Biochemist: How does a binder grip exposed strands and a loop where several residues are glycines, offering backbone but no side chain? That is the problem at this site on an ATPase from Actinomycetota, and the binder is a nanobody.

The target, possibly a single domain of the protein: MRVTSLFLADHAQAVNGKLYVTGGAWDTINARAFPVTHPHLSVCLALEVGWEDHNREVRVEVKLLDADGRSLLPGPVGGVTTARRGPDAEPGDTTPLLLVFNLLGLRFDRPGDNTVSVEIDGVPSGHVRLKVRQRGAHPQPPAP

The starting nanobody: EVQLVESGGGLVQAGGSLRLSCVASGIELSYFQQAWYRQPPGNERDWVATILGPRADYADSVKGRFTVSRDNAKNTLYLQMNSLEPEDTATYYCWDNQRNIWGQGTLVTVSS

This is the structural model for those sequences.
Amino acid sequence: MRVTSLFLADHAQAVNGKLYVTGGAWDTINARAFPVTHPHLSVCLALEVGWEDHNREVRVEVKLLDADGRSLLPGPVGGVTTARRGPDAEPGDTTPLLLVFNLLGLRFDRPGDNTVSVEIDGVPSGHVRLKVRQRGAHPQPPAP
Amino acid sequence: EVQLVESGGGLVQAGGSLRLSCVASGIELSYFQQAWYRQPPGNERDWVATILGPRADYADSVKGRFTVSRDNAKNTLYLQMNSLEPEDTATYYCWDNQRNIWGQGTLVTVSS
């Protein structure tokens, strides 16, 4: 079982074997001042379920770590699900398992490079960067 | 249709207890992350407690007083609130992470 997609979105939902994504695949939050609270983002995950993974319990954990490796999440984020191959699968087939994890009320005290990390059954299995940048100062008027 | 419905809120004196319930329909709560949030009057929604499988985590302000649990047979999430304080006054919401859905909220008022 391996990660085939991992990305951030403004919103997403996994329904009937499809991801429905709004504002996907970005990696940067721009803020004028700090601290800032980002109200919501979705972590979108696709796993490849192999023939041998059928009925296997899968534990997924999502972490958000700052540059010092400290968690920015107030509590754990994750889930436990059972991997299923498709009803018409044949030996050697793979089936996508689609998961969405929503992060709410993310507080950033300063600009920096953060990491969204995914562990599957305790094993680091993917990551994406979440950059937070200070923006909003206009350039100084040019000298006459 | 996926729906979460909270109940069990009400008026209680400081030091009292309440148990909130959140009944889910159209979604199975077992093994995925759910949480309780609260919105004090005139304030933003704050995280209270999270349940993730057998593990529960709590905001510092409620540790030792509140307990989250889930009854998978009834597809119901609970929040047991003990030693209530006036600052616990808020509308309490249950939330399911997988679907990003909220209940309608249930009001808890703690009088001094």

Structural biologist: All structures and binding effects here are computed predictions, not measurements. Numbering runs sequentially along each chain, without an antibody scheme. Initially, binder Y31, Q33 and N97 hydrogen-bond to the target's backbone, while binder W95 and W102 rest against target L104.

Biochemist: Call the best design so far the parent. What if it takes F to W at position 32, R to K at 55 and N to L at 100?

Structural biologist: Binder F32 grazes target G79, V80 and L99, R55 forms a salt bridge with target E61, and N100 hydrogen-bonds to target H40 and lies against N102. This variant is expected to be a much weaker binder, with no reliable placement. Leucine cannot make that hydrogen bond, which may contribute.

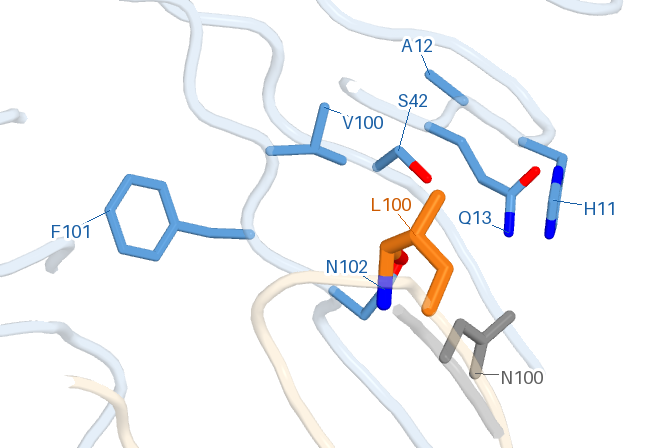
N to L at position 100, with the old side chain gray, the new one orange and target residues, including H11 and N102, blue. These views use one predicted model apiece and draw its polar contacts as dashes; only those that persist from model to model count as bonds in the text.

Biochemist: And W to M at position 95 with Q to F at 98?

Structural biologist: In CDR3, binder W95 sits against target N102 and L104, while Q98 brushes target L99, V100 and N102. The modelled interface deteriorates sharply, leaving the pose uncertain. Losing the broad tryptophan ring is one plausible cause.

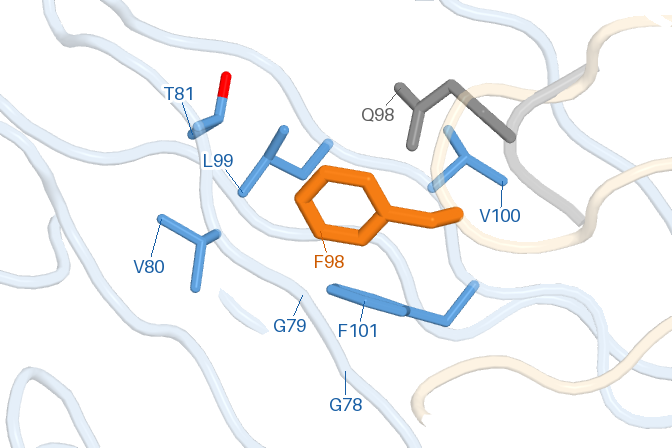
Q to F at position 98, with target L99, V100 and F101.

Biochemist: What about F to W at position 32 with L to D at 52?

Structural biologist: Binder F32, in CDR1, has only its light contacts, and L52, in CDR2, covers target G78 and G79. The modelled interface improves, making this the parent. W32 lies against target G79, T81 and L99, while D52 keeps G79. Binder Q33 also packs against target G78, although binder R55 now sits near the like-charged target R59. The larger ring probably fills space better, but neither swap is tested alone.

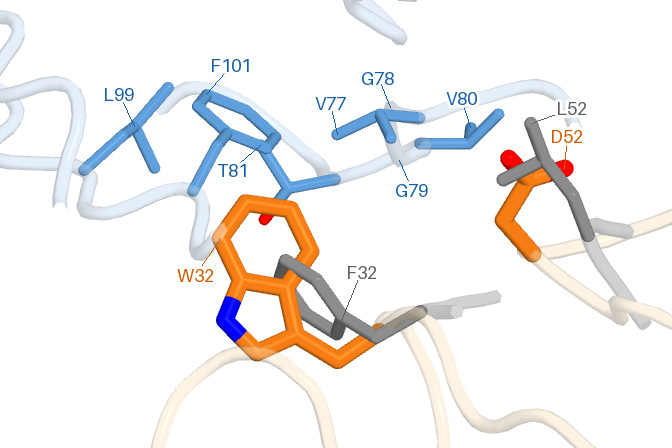
L to D at position 52 and F to W at 32, with target G78, G79, T81 and L99.

Biochemist: How about Y to I at position 31, N to Y at 97 and Q to N at 98?

Structural biologist: Binder Y31 now just skims target V80 and T81, and Q98 skims target A14, V100 and N102. Binder N97 hydrogen-bonds with target N102, including its backbone. These swaps are expected to hurt badly, and no dependable pose emerges. Tyrosine may fit poorly where a compact amide meets the strand.

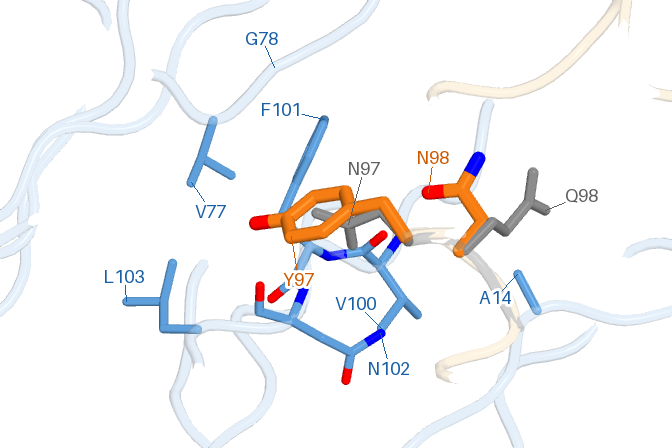
N to Y at position 97 and Q to N at 98, overlaid on the parent's pose, with target V100, F101 and N102.

Biochemist: Take T to I at position 50 and D to N at 52.

Structural biologist: Binder T50 lightly touches target P76, and D52 rests on target G79. A far weaker binder is expected. The model cannot place it confidently, and these modest contacts do not explain why.

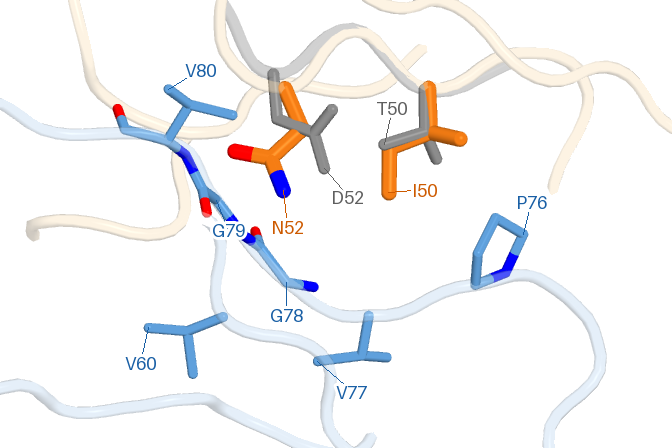
D to N at position 52 and T to I at 50, overlaid on the parent's pose, with target P76 and G79.

Biochemist: What follows from P to A at position 54 and N to F at 100?

Structural biologist: Binder P54 has no consistent partner, whereas N100 bonds to target H40. The modelled interface deteriorates greatly, with no settled arrangement. Phenylalanine would forfeit that bond, and removing proline might loosen CDR2.

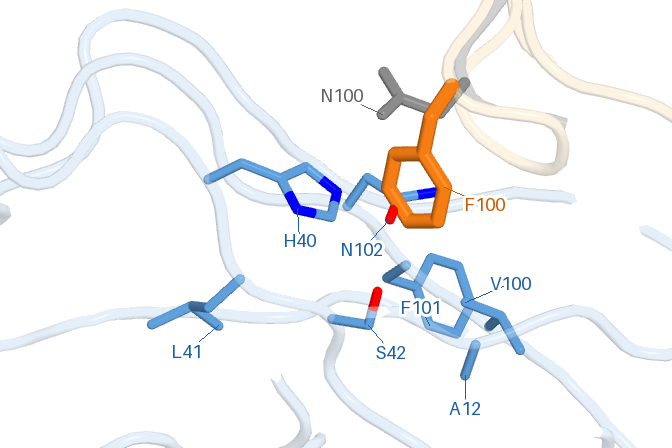
N to F at position 100, overlaid on the parent's pose, with target H40 and N102.

Biochemist: And D to T at position 52, G to N at 53 and Q to W at 98?

Structural biologist: Binder D52 meets target G79, G53 grazes target V80, and Q98 grazes target A14, V100 and N102. The combination is expected to hurt severely. Added bulk could crowd the strands, but without a trustworthy pose that is conjecture.

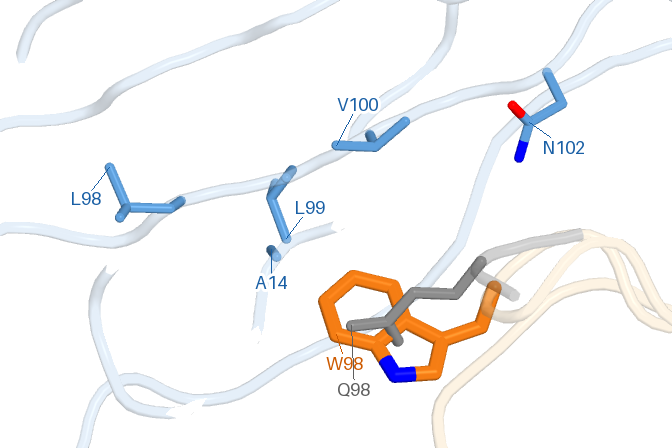
Q to W at position 98, with target A14, V100 and N102.

Biochemist: Consider Y to T at position 31, R to Y at 99 and N to R at 100.

Structural biologist: Binder Y31 brushes target V80 and T81, R99 brushes target Q13, and N100 holds target H40. This variant is expected to be a much weaker binder, and its position is unresolved. Arginine may be too long for the space beside H40, though the other swaps could matter too.

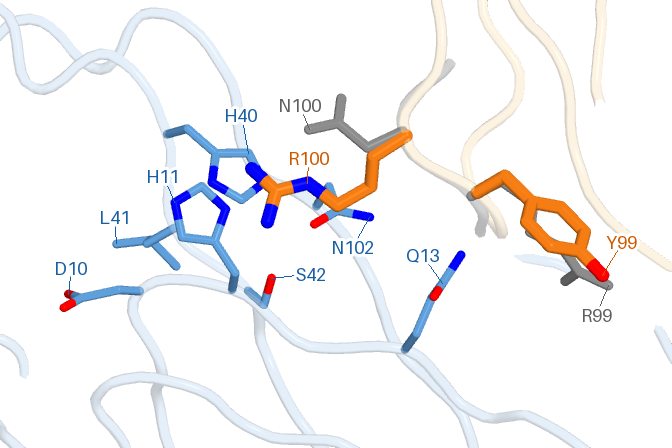
N to R at position 100 and R to Y at 99, overlaid on the parent's pose, with target Q13, H40 and N102.

Biochemist: What about Q to E at position 98 and N to D at 100?

Structural biologist: Both binder amides border target N102, Q98 loosely, and N100 also bonds to target H40. The modelled interface deteriorates. D100 keeps both contacts, and E98 still skims target V100 and N102, though no longer A14. With contacts so similar, the cost may lie in placing two negative charges close together.

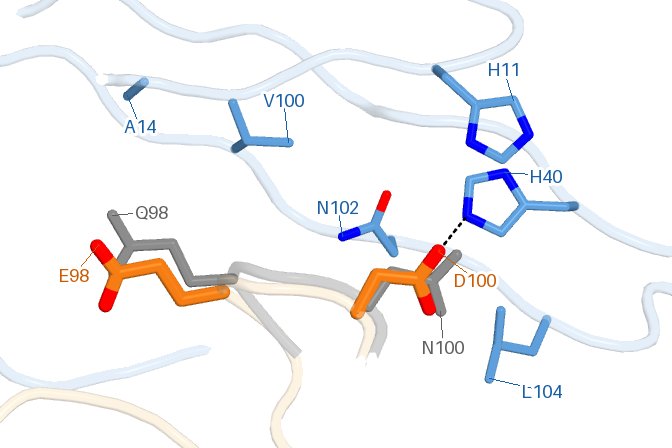
N to D at position 100 and Q to E at 98, with target H40, V100 and N102.

Biochemist: And D to G at position 57 alone?

Structural biologist: Binder D57, in CDR2, leans on target P76. The swap is expected to help, and it is carried forward. G57 hardly touches P76, binder P54 gains contact with target R59, and binder Q33 loses its packing against target G78. Perhaps a carboxylate suits the nonpolar proline ring poorly, or glycine lets the loop settle differently.

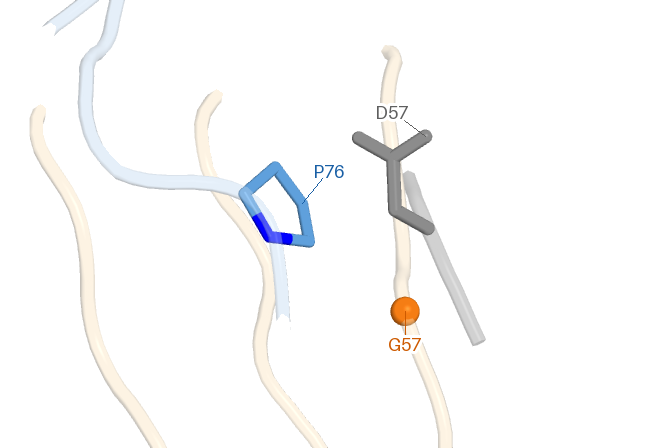
D to G at position 57, with target P76.

Biochemist: What does N to Y at position 100 do alone?

Structural biologist: Binder N100 still bonds to target H40 and lies against N102. A far weaker binder is expected, with no convincing pose. Here the effect belongs to a single swap. Alongside the leucine, phenylalanine and arginine variants, it suggests that this position needs a short polar side chain.

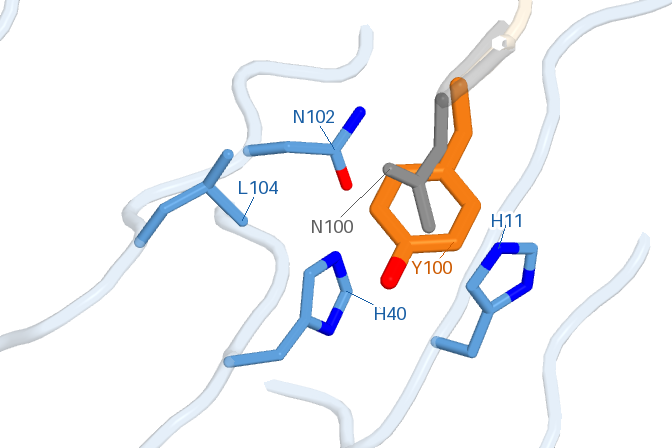
N to Y at position 100, with target H40, N102 and L104.

Biochemist: Take Q to T at position 34, D to W at 52 and A to T at 56.

Structural biologist: Binder Q34 and A56 have no steady partners, and D52 now lies over target G78 and G79. The modelled interface improves greatly, giving a new parent. W52 spreads across target R59, E61 and the stretch from P76 to V80. Binder T56 just reaches target P76, and T34 makes no lasting contact. A flat ring covering backbone left exposed by glycines is the likeliest explanation, although the threonines may contribute.

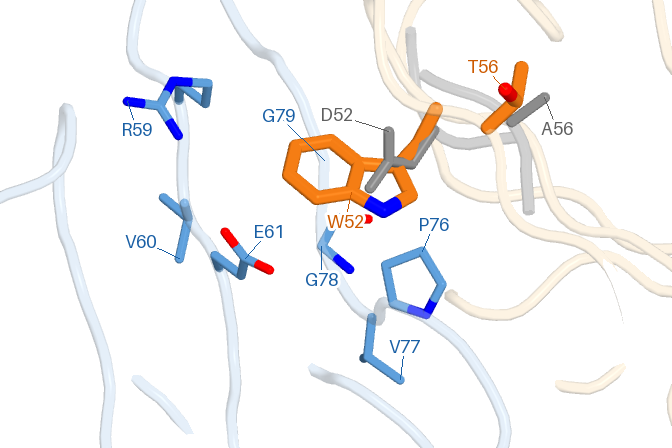
D to W at position 52 and A to T at 56, with target R59, E61 and P76 to G79.

Biochemist: How about Y to G at position 31, W to Y at 52 and N to D at 100?

Structural biologist: Binder Y31 makes a backbone-to-backbone hydrogen bond with target V80, W52 covers that broad patch, and N100 engages target H40 and N102. This variant is expected to be a stronger binder and becomes the parent. G31 and D100 preserve their predecessors' contacts. Y52 gives up target R59 and V80 but hydrogen-bonds to E61, and binder N97 adds a bond to target N102. Tyrosine plausibly combines ring packing with a well-placed hydroxyl, but the gain belongs to the set.

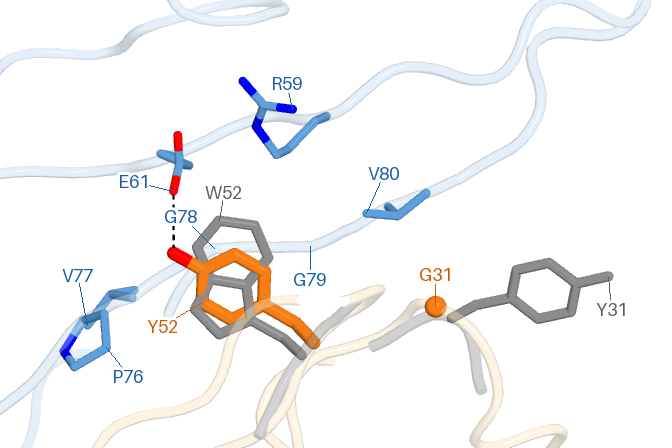
W to Y at position 52 and Y to G at 31, with target E61 and P76 to V80.

Biochemist: And G to S at position 31 with G to N at 53?

Structural biologist: Binder G31 bonds to the backbone of target V80, a residue that G53 grazes. The pair is expected to hurt. S31 and N53 make the same contacts, so these offer no explanation. The loops may prefer glycine's conformational freedom.

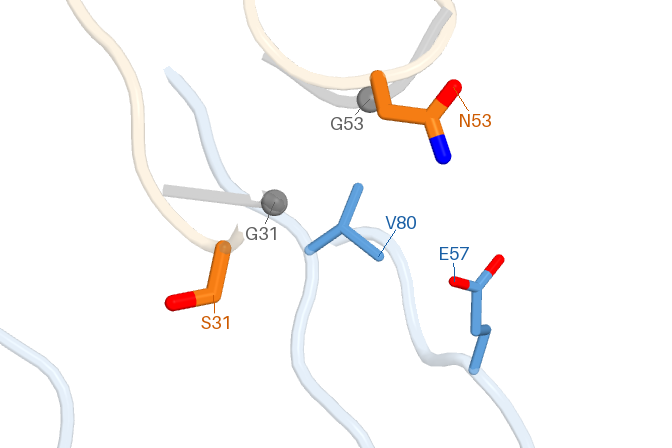
G to S at position 31 and G to N at 53, with target E57 and V80.

Biochemist: What about G to L at position 53, P to E at 54 and D to N at 100?

Structural biologist: Binder G53 and P54 both skim target V80, while D100 engages target H40 and N102. Predicted binding is essentially unchanged, so the parent stays. L53 rests against V80, E54 has no steady partner, and N100 keeps the aspartate's contacts. Binder W32 and Y52 gain bonds to the backbone of target V80 and V60, respectively, and binder T50 settles against target P76. However, binder Q33 loses its bonds to target P76 and G78, and W47 leaves target G75. These changes may cancel out.

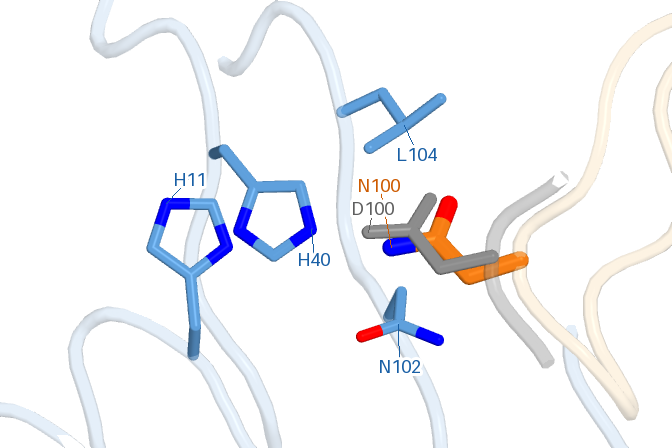
D to N at position 100, with target H40, N102 and L104.

Biochemist: Which design comes out best overall?

Structural biologist: The current parent, carrying G31, W32, T34, Y52, T56, G57 and D100. Its interface is confidently modelled, and it is expected to be a much stronger binder than the start.

Its sequence: EVQLVESGGGLVQAGGSLRLSCVASGIELSGWQTAWYRQPPGNERDWVATIYGPRTGYADSVKGRFTVSRDNAKNTLYLQMNSLEPEDTATYYCWDNQRDIWGQGTLVTVSS

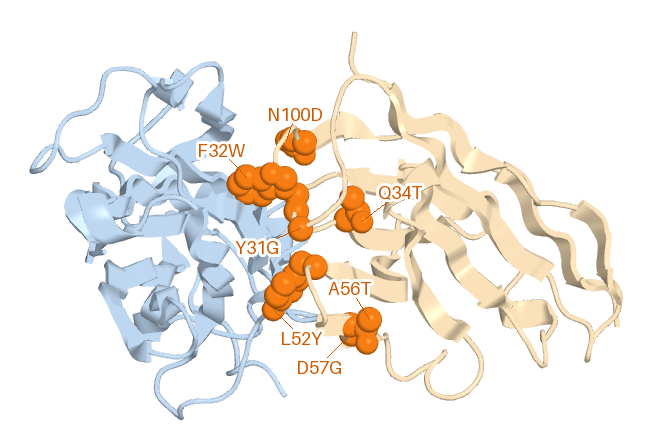
The whole final complex, with the target pale blue, the binder pale orange and side chains that differ from the start as orange spheres.

Biochemist: So what does this target want from a binder?

Structural biologist: The predictions favor hydrogen bonds to exposed backbone, surrounded by aromatic packing. Binder G31 bonds to target V80, Q33 to target P76 and G78, and N97 to target N102. Binder position 52 suits a ring over the target's glycines, with tyrosine also bonding to target E61, the salt-bridge partner of binder R55. Binder tryptophans cover the rest: W32 on target T81 and L99, W47 on target P74 to P76, and W95 and W102 on target L104.

They also favor glycine over aspartate at binder position 57, and asparagine or aspartate at 100, facing target H40. The clearest thing to avoid is a bulky side chain at 100. Replacing binder R55, W95, N97 or Q98 also looks risky, though that evidence comes only from combined swaps.